An exposed strand flanked by hydrophobic and charged side chains poses a mixed chemical problem: a binder has to satisfy backbone hydrogen bonds and cover nonpolar surface without burying polar groups unpartnered. Ribonuclease P protein component 1 presented such a site to a 114-residue nanobody. All structures and binding outcomes described here were computed rather than measured.

Target sequence: MITPQNILRHELTGLDVRVEQAQNQYLNGISGLVVRETRHMVFVKTGTGVKKVAKKGVIFRFTLPSGKRVDVTGAVLDMAPEKRINMRIKR

Starting nanobody: QVQLVESGGGLVQAGGSLRLSCAASGSIFAIGYMGWYRQAPGKQRELVAAIIGLDDINYADSVKGRFTLSRDNAKNTVYLQMNSLKPEDTAVYYCNVLKLRDYWGQGTQVTVSS

Predicted structure:
Amino acid sequence: MITPQNILRHELTGLDVRVEQAQNQYLNGISGLVVRETRHMVFVKTGTGVKKVAKKGVIFRFTLPSGKRVDVTGAVLDMAPEKRINMRIKR
Amino acid sequence: QVQLVESGGGLVQAGGSLRLSCAASGSIFAIGYMGWYRQAPGKQRELVAAIIGLDDINYADSVKGRFTLSRDNAKNTVYLQMNSLKPEDTAVYYCNVLKLRDYWGQGTQVTVSS
């Protein structure tokens, strides 16, 4: 169902995630399960608790149910989840 | 682990056309940004065209109307169709993905003779 090609239009909760690169280097390597997404933040359940990660300034690595890994530029996720999921491709 | 392969460059007469390809390969997919840049000798690398997010495409003013960026989702490949080429388009063309990550290929040379 979710694929690398449709991830931008899919809810992120329930995906395994790792912060692959961040401008704020204290965020690098945060990994776990996405438990919540807001307009500007992704909340990741880690072994030590839930971490709040800003979408801008980050490359996220998601692991899809298929096992495929996708690096996503966080800035393009920086909008309300319902708006992002309902976007249409213009031609 | 994201690897980029640029191709399609070469020598062409002014007024001619070339089609550049950028294929992303490796074990990890890259989503959200794909951009073509070019660098002529002694100049800084400049943006030519980019796809941002879903289908937000931007072109440099100097290439607008002559260059067209397109995507083949099945092949995970982005193309730059370059028409009406001019000698000033001579440069090494590079593709870049993910924007924050400093991943550049070796580039493909485009030479436009008069």

Numbering is sequential along each chain rather than by an antibody scheme, and all mutations were in the binder. In the starting model, CDR1 paired backbone to backbone with the target strand, binder F29 with target R69 and D71, and binder I31 with target D71 and T73. In CDR2, binder L54 lay against target L8, R9 and M87. In CDR3, binder L98 and L100 covered target I59, while binder R101 formed salt bridges with target E20 and D71. This design was the first running best.

## Variant 1

Carrying F29W, I52F and G53I, the binder was predicted to attach less firmly. Binder F29 had rested against target P4, K68 and V70, while binder I52 and G53 only grazed target V76. Every replacement added bulk, so crowding was plausible, but no reliable pose emerged to confirm it. The starting design stayed.

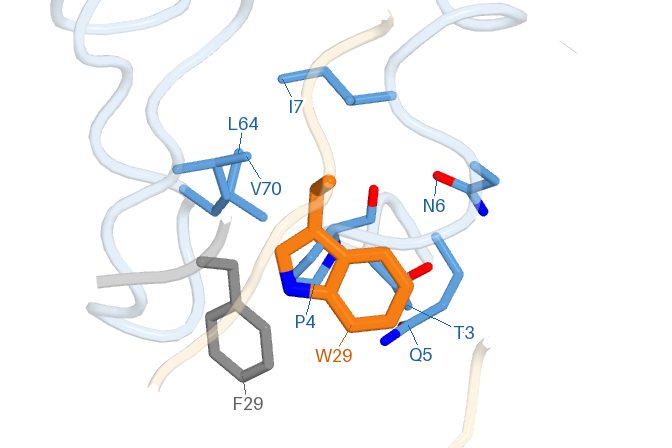
F29W overlaid on the earlier pose, with the old side chain in gray, the new in orange, and target residues including P4, I7 and V70 in blue. Throughout, dashed lines are the polar contacts of just the one model drawn; a bond that most other predictions lack is treated as absent in the text.

## Variant 2

In the I31L, L98G and R101G variant, predicted recognition was poorer than in the running best. Binder I31 had contacted target P4, L8 and V70. The glycines removed side chains that had covered target I59 and paired with target E20 and D71, and may also have loosened CDR3. The new pose was uncertain, and the mutations were dropped.

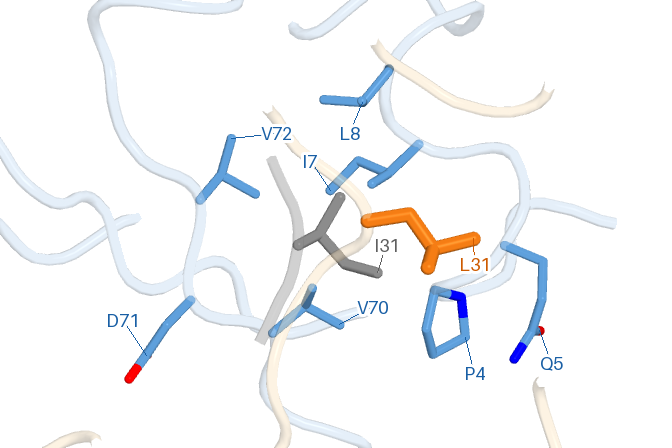
I31L beside target P4, L8, V70 and D71.

## Variant 3

I31L and Y33D rendered the modelled binder less sticky toward the target and were discarded. Binder Y33 had only brushed target T73. Aspartate may have brought negative charge too near target D71, or leucine's different branching may have fitted target V70 poorly, but the pose was too uncertain to tell.

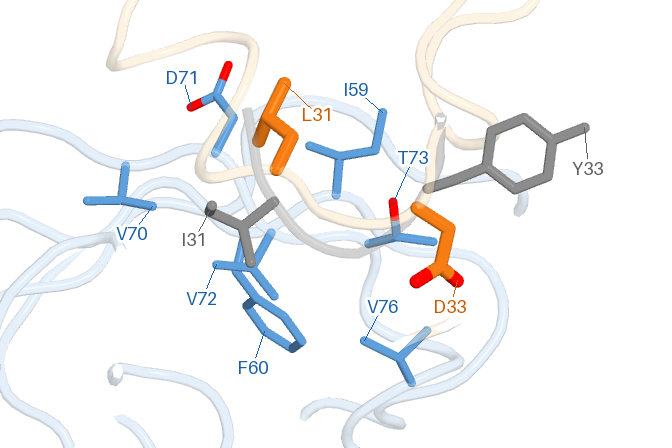
I31L and Y33D overlaid on the earlier pose, near target V70, D71 and T73.

## Variant 4

I28L and R101Y were predicted to disfavor binding and were not kept. Binder I28 had lain along target R69, V70 and D71. Tyrosine could not reproduce the salt bridges from binder R101 to target E20 and D71, a possible cost, although the new contacts were unresolved.

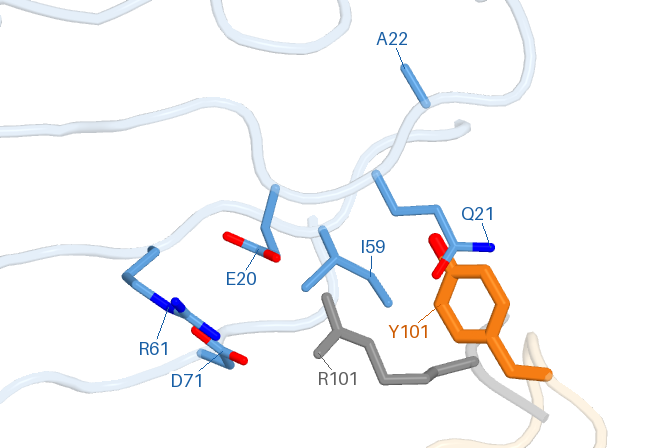
R101Y overlaid on the earlier pose, near target E20, R61 and D71.

## Variant 5

The computed effect of F29L, G32A and R101G on binding was negative. The set removed the aromatic ring beside target P4 and the positive charge beside target D71, and added a methyl group near target T73. With no dependable pose, these possible costs could not be separated. The running best stood.

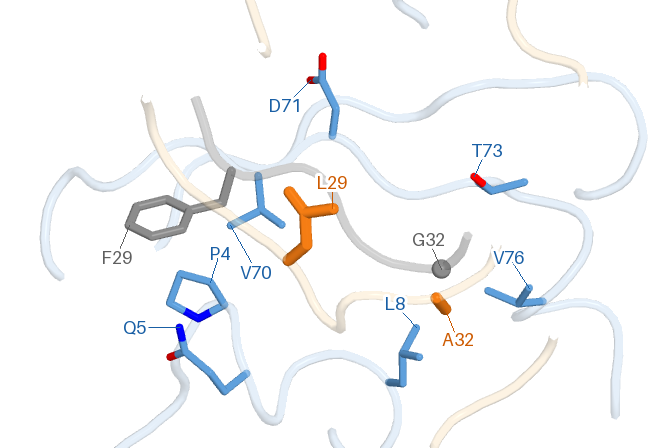
F29L and G32A overlaid on the earlier pose, near target P4, V70 and T73.

## Variant 6

Carrying I28N and F29V, the binder was expected to attach about as firmly as before. Both original side chains had contacted target V70, whereas neither replacement held a steady contact. The pose shifted, with binder L100 gaining target Q21 and binder L98 losing target V72. These contacts did not explain the even result, and the starting design was retained.

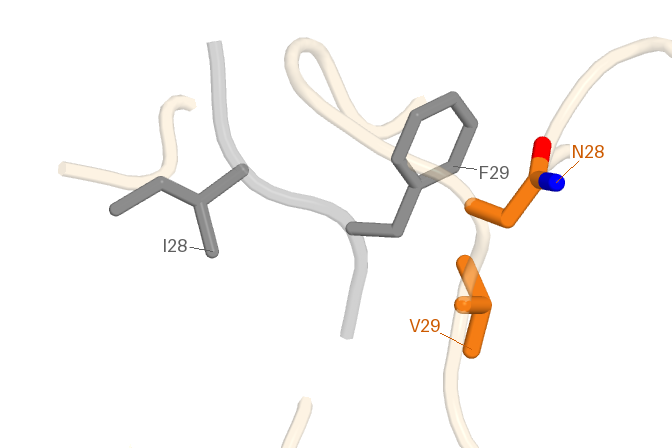
F29V and I28N with the old binder overlaid on the new pose, where no target residue is close enough to be drawn.

## Variant 7

With I28M, G53Y and L100S, predicted recognition fell below that of the running best, which stayed. Binder I28 had lined the target strand, and binder L100 had covered target Q23, G57, V58 and I59. A ring in place of binder G53 may have crowded target L8 and V76, but the variant could not be placed reliably.

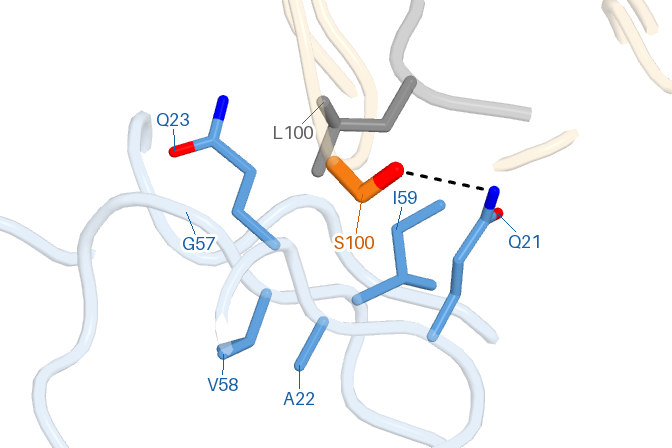
L100S beside target Q23, G57, V58 and I59.

## Variant 8

I31L, L54I and R101G made the binder less sticky in the prediction and were set aside. The first two altered the branching of side chains that had touched target L8, and the third removed the partner of target E20 and D71. Either shape or charge could have mattered, since no clear binding mode emerged.

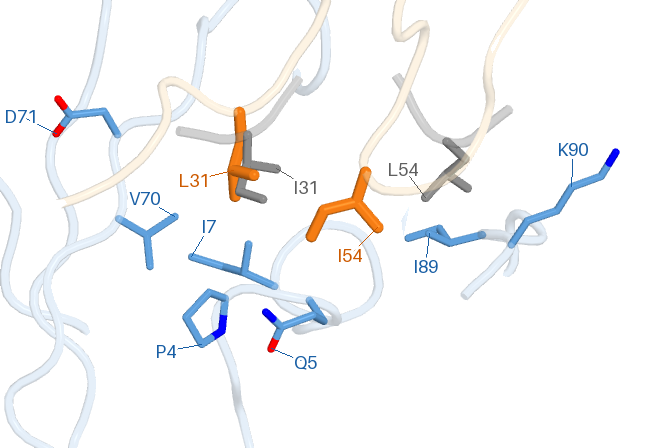
I31L and L54I with target P4, V70, I89 and K90.

## Variant 9

S27L, F29I and A30G within CDR1 disfavored predicted binding and were dropped. Binder S27 and A30 had only skimmed target R69 and D71, respectively, while binder F29 had paired with both through its backbone. Glycine may have made that pairing segment too flexible, though the pose remained unsettled.

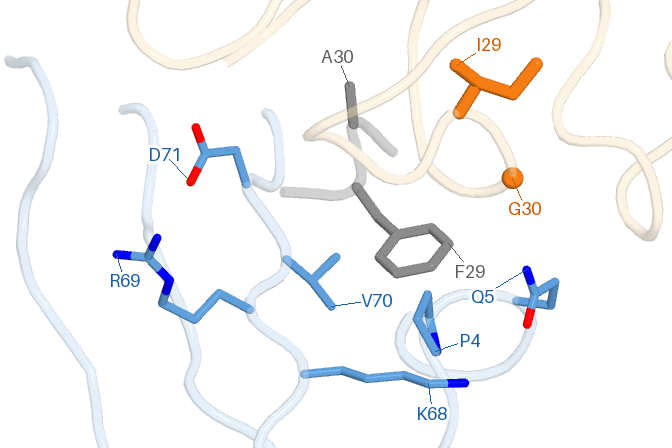
F29I and A30G overlaid on the earlier pose, near target P4, R69 and D71.

## Variant 10

The predicted effect of I28V, G32Y and I52Y was negative, leaving the running best unchanged. Valine shortened a side chain lying along the target strand, and the tyrosines replaced residues that had lightly touched target V76. No trustworthy pose resulted, but as in variant 1, room near that residue may have been limited.

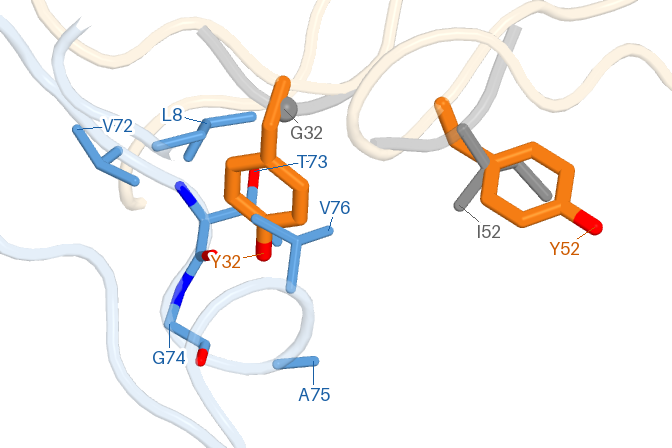
G32Y and I52Y overlaid on the earlier pose, near target L8, T73 and V76.

## Variant 11

Carrying S27Q, L54D and R101V, the binder was predicted to hold less firmly, and the set was rejected. Binder L54 had contacted target L8, R9 and M87. Aspartate probably suited that largely nonpolar patch poorly despite the nearby arginine, and valine could not replace the salt bridges of binder R101. The new contacts were undetermined.

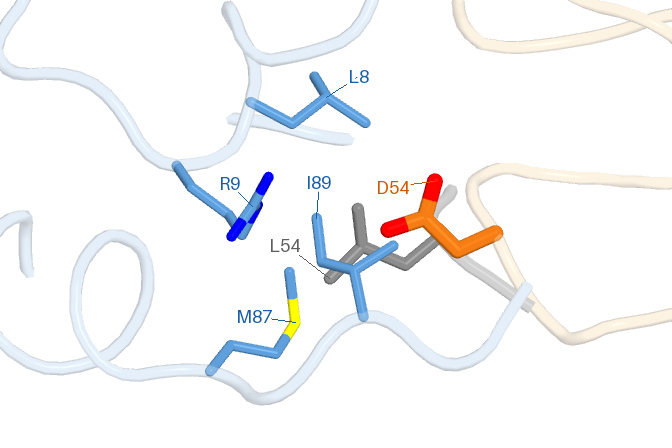
L54D beside target L8, R9, M87 and I89.

## Variant 12

In the G32K, L98N and L100H variant, computed recognition was poorer, and nothing was carried forward. Both binder leucines around target I59 became polar, while a long, charged side chain replaced binder G32 near target T73 and V76. Without a credible pose, no single mutation could be blamed.

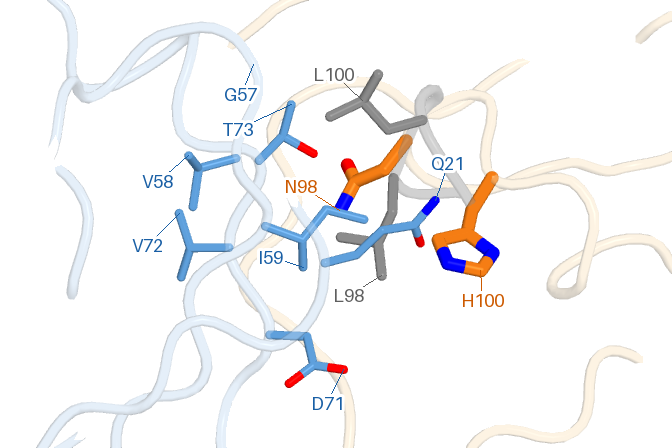
L100H and L98N overlaid on the earlier pose, near target I59, D71 and T73.

## Variant 13

L54D and L100Y left the modelled binder less sticky and were discarded. Aspartate again replaced the leucine beside target L8 and M87, and tyrosine added bulk where binder L100 had met target I59. The pose was ambiguous, but the result fitted a preference for nonpolar chemistry at binder position 54.

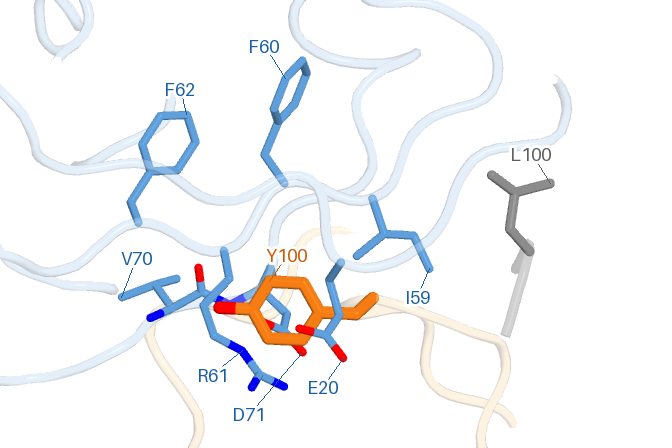
L100Y overlaid on the earlier pose, near target I59, R61 and D71.

## Variant 14

I31L, L98G and D102E were computed to disfavor binding and were not adopted. Binder D102 had made no lasting contact, so altered packing against target V70 and I59 by the other two mutations seemed the likelier cause. The model gave no dependable arrangement to check this against.

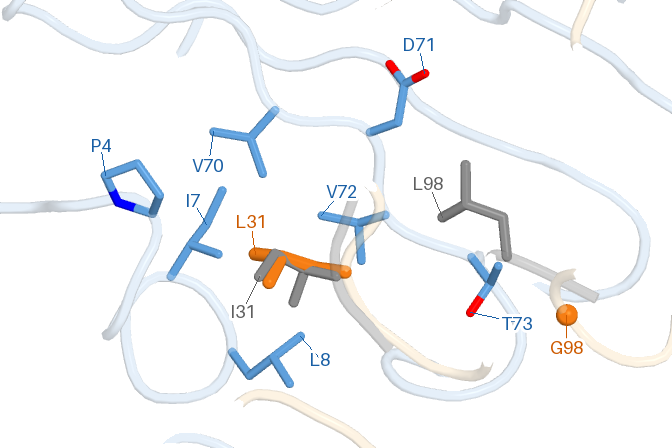
I31L and L98G with target L8, V70, D71 and V72.

## Variant 15

The predicted effect of L98G, R101G and D102E was negative, and the running best stood. As in variant 2, CDR3 lost side chains that had met target I59, E20 and D71, and its placement became uncertain. Binder I31 was intact here, so CDR3 mutations alone sufficed to weaken the prediction.

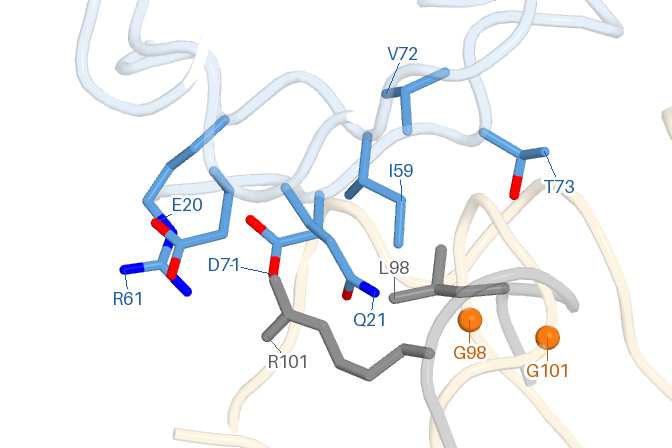
R101G and L98G overlaid on the earlier pose, near target E20, I59 and D71.

## Variant 16

Carrying F29M, L100S and R101M, the binder was expected to attach less firmly, and the set was dropped. Flexible methionines replaced the ring against target P4 and the charge against target E20 and D71, while serine offered less surface to target I59. No reliable pose showed which difference mattered.

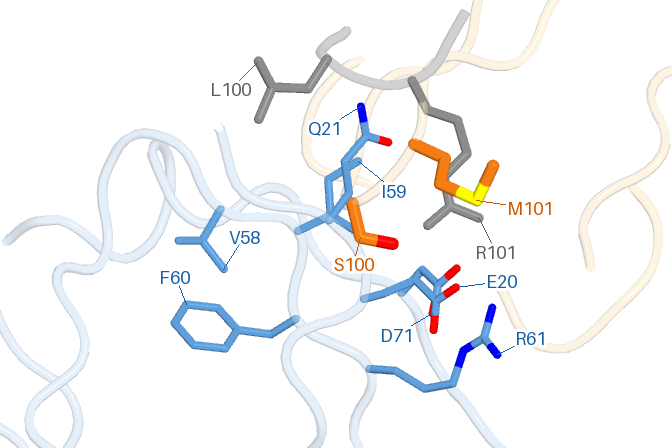
L100S and R101M overlaid on the earlier pose, near target E20, I59 and D71.

## Variant 17

In the I31V and L54W variant, predicted recognition improved, making it the running best. Binder V31 lost target P4 but kept its packing against target L8 and V70 and its backbone bonds to target D71 and T73. Binder W54 kept target L8 and R9 but lost M87.

The contacts alone did not explain the gain, and neither mutation was tested separately. Valine, like isoleucine and unlike leucine, is beta-branched and favors strand geometry, which may be why it was accommodated when every set containing I31L fared worse.

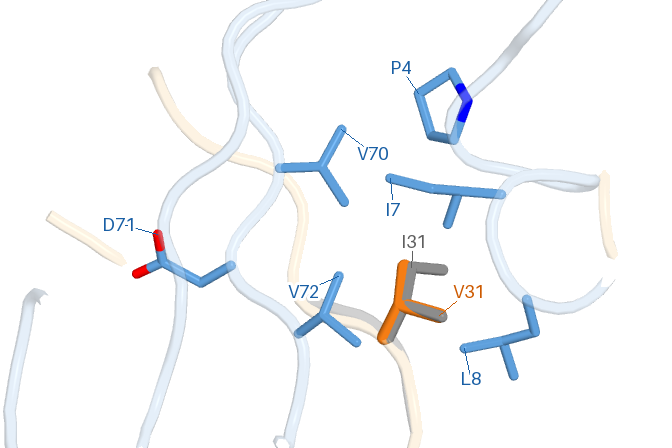
I31V beside target P4, L8, V70 and D71.

## Variant 18

F29Y, L98N and L100S favored predicted binding, and all three were carried forward. Binder Y29 preserved the packing and backbone pairing of phenylalanine. Binder N98 lost target V72 but still lay against target I59 and D71, and it hydrogen-bonded to target T73 and the D71 backbone. Binder S100 gave up leucine's packing and merely grazed target Q21 and I59.

Elsewhere, binder Y33 settled against target T73, and binder K99 and R101 gained backbone hydrogen bonds to target Q21. CDR3 appeared to have traded nonpolar coverage for polar pairing. L98N and L100S had each appeared in losing sets, so their value may have depended on the accompanying residues.

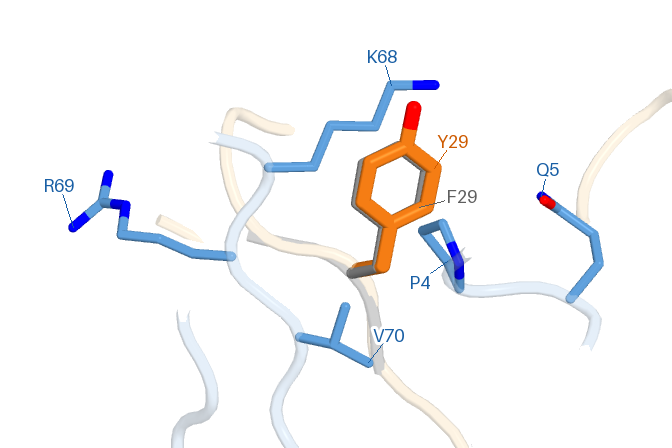
F29Y beside target P4, K68, R69 and V70.

## Variant 19

A30P, W54L and K99Y rendered the binder stickier in the prediction and were kept. Binder P30, like alanine before it, only brushed target D71, though proline may have stiffened CDR1. In the running best's model, binder W54 had touched target L8 and I89, and the restored leucine reached target R9 and M87 as well. Binder Y99 retained the backbone bond to target Q21 and added packing against target T73. Broader coverage plausibly helped, but the credit could not be divided.

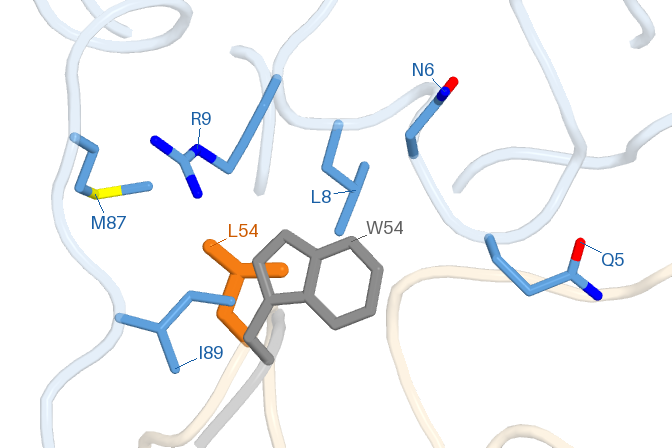
W54L beside target L8, R9, M87 and I89.

## The resulting design

Variant 19 was the best overall, with far better predicted binding than the start and a moderately confident interface. It carried F29Y, A30P, I31V, L98N, K99Y and L100S.

Final sequence: QVQLVESGGGLVQAGGSLRLSCAASGSIYPVGYMGWYRQAPGKQRELVAAIIGLDDINYADSVKGRFTLSRDNAKNTVYLQMNSLKPEDTAVYYCNVNYSRDYWGQGTQVTVSS

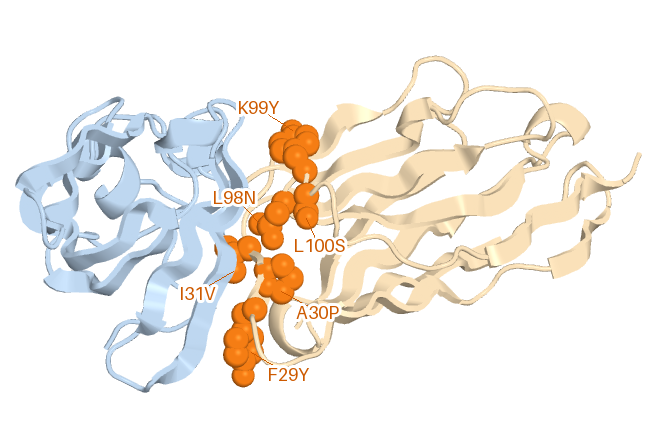
The final complex, with the target in pale blue, the binder in pale orange, and side chains that differ from the start as orange spheres.

The predictions favored a CDR1 that paired its backbone with target R69, D71 and T73. Around target V70, that meant isoleucine at binder position 28, a phenylalanine-sized ring such as tyrosine at 29 and a compact beta-branched residue at 31. Binder position 54 suited a hydrophobic side chain, with leucine spanning target L8, R9, M87 and I89.

In CDR3, the favored combination was asparagine at 98 bonding to the target strand, tyrosine at 99 joining binder Y33 against target T73, and a small serine at 100. Every set replacing binder R101 fared worse, although in the final model it engaged target Q21 instead of forming its original salt bridges.

The predictions argued against leucine at binder position 31, aspartate at 54, glycine at 98 or 101, and extra bulk at 32, 52 or 53 near target V76. Because mutations always came in groups, each of these preferences remained an inference.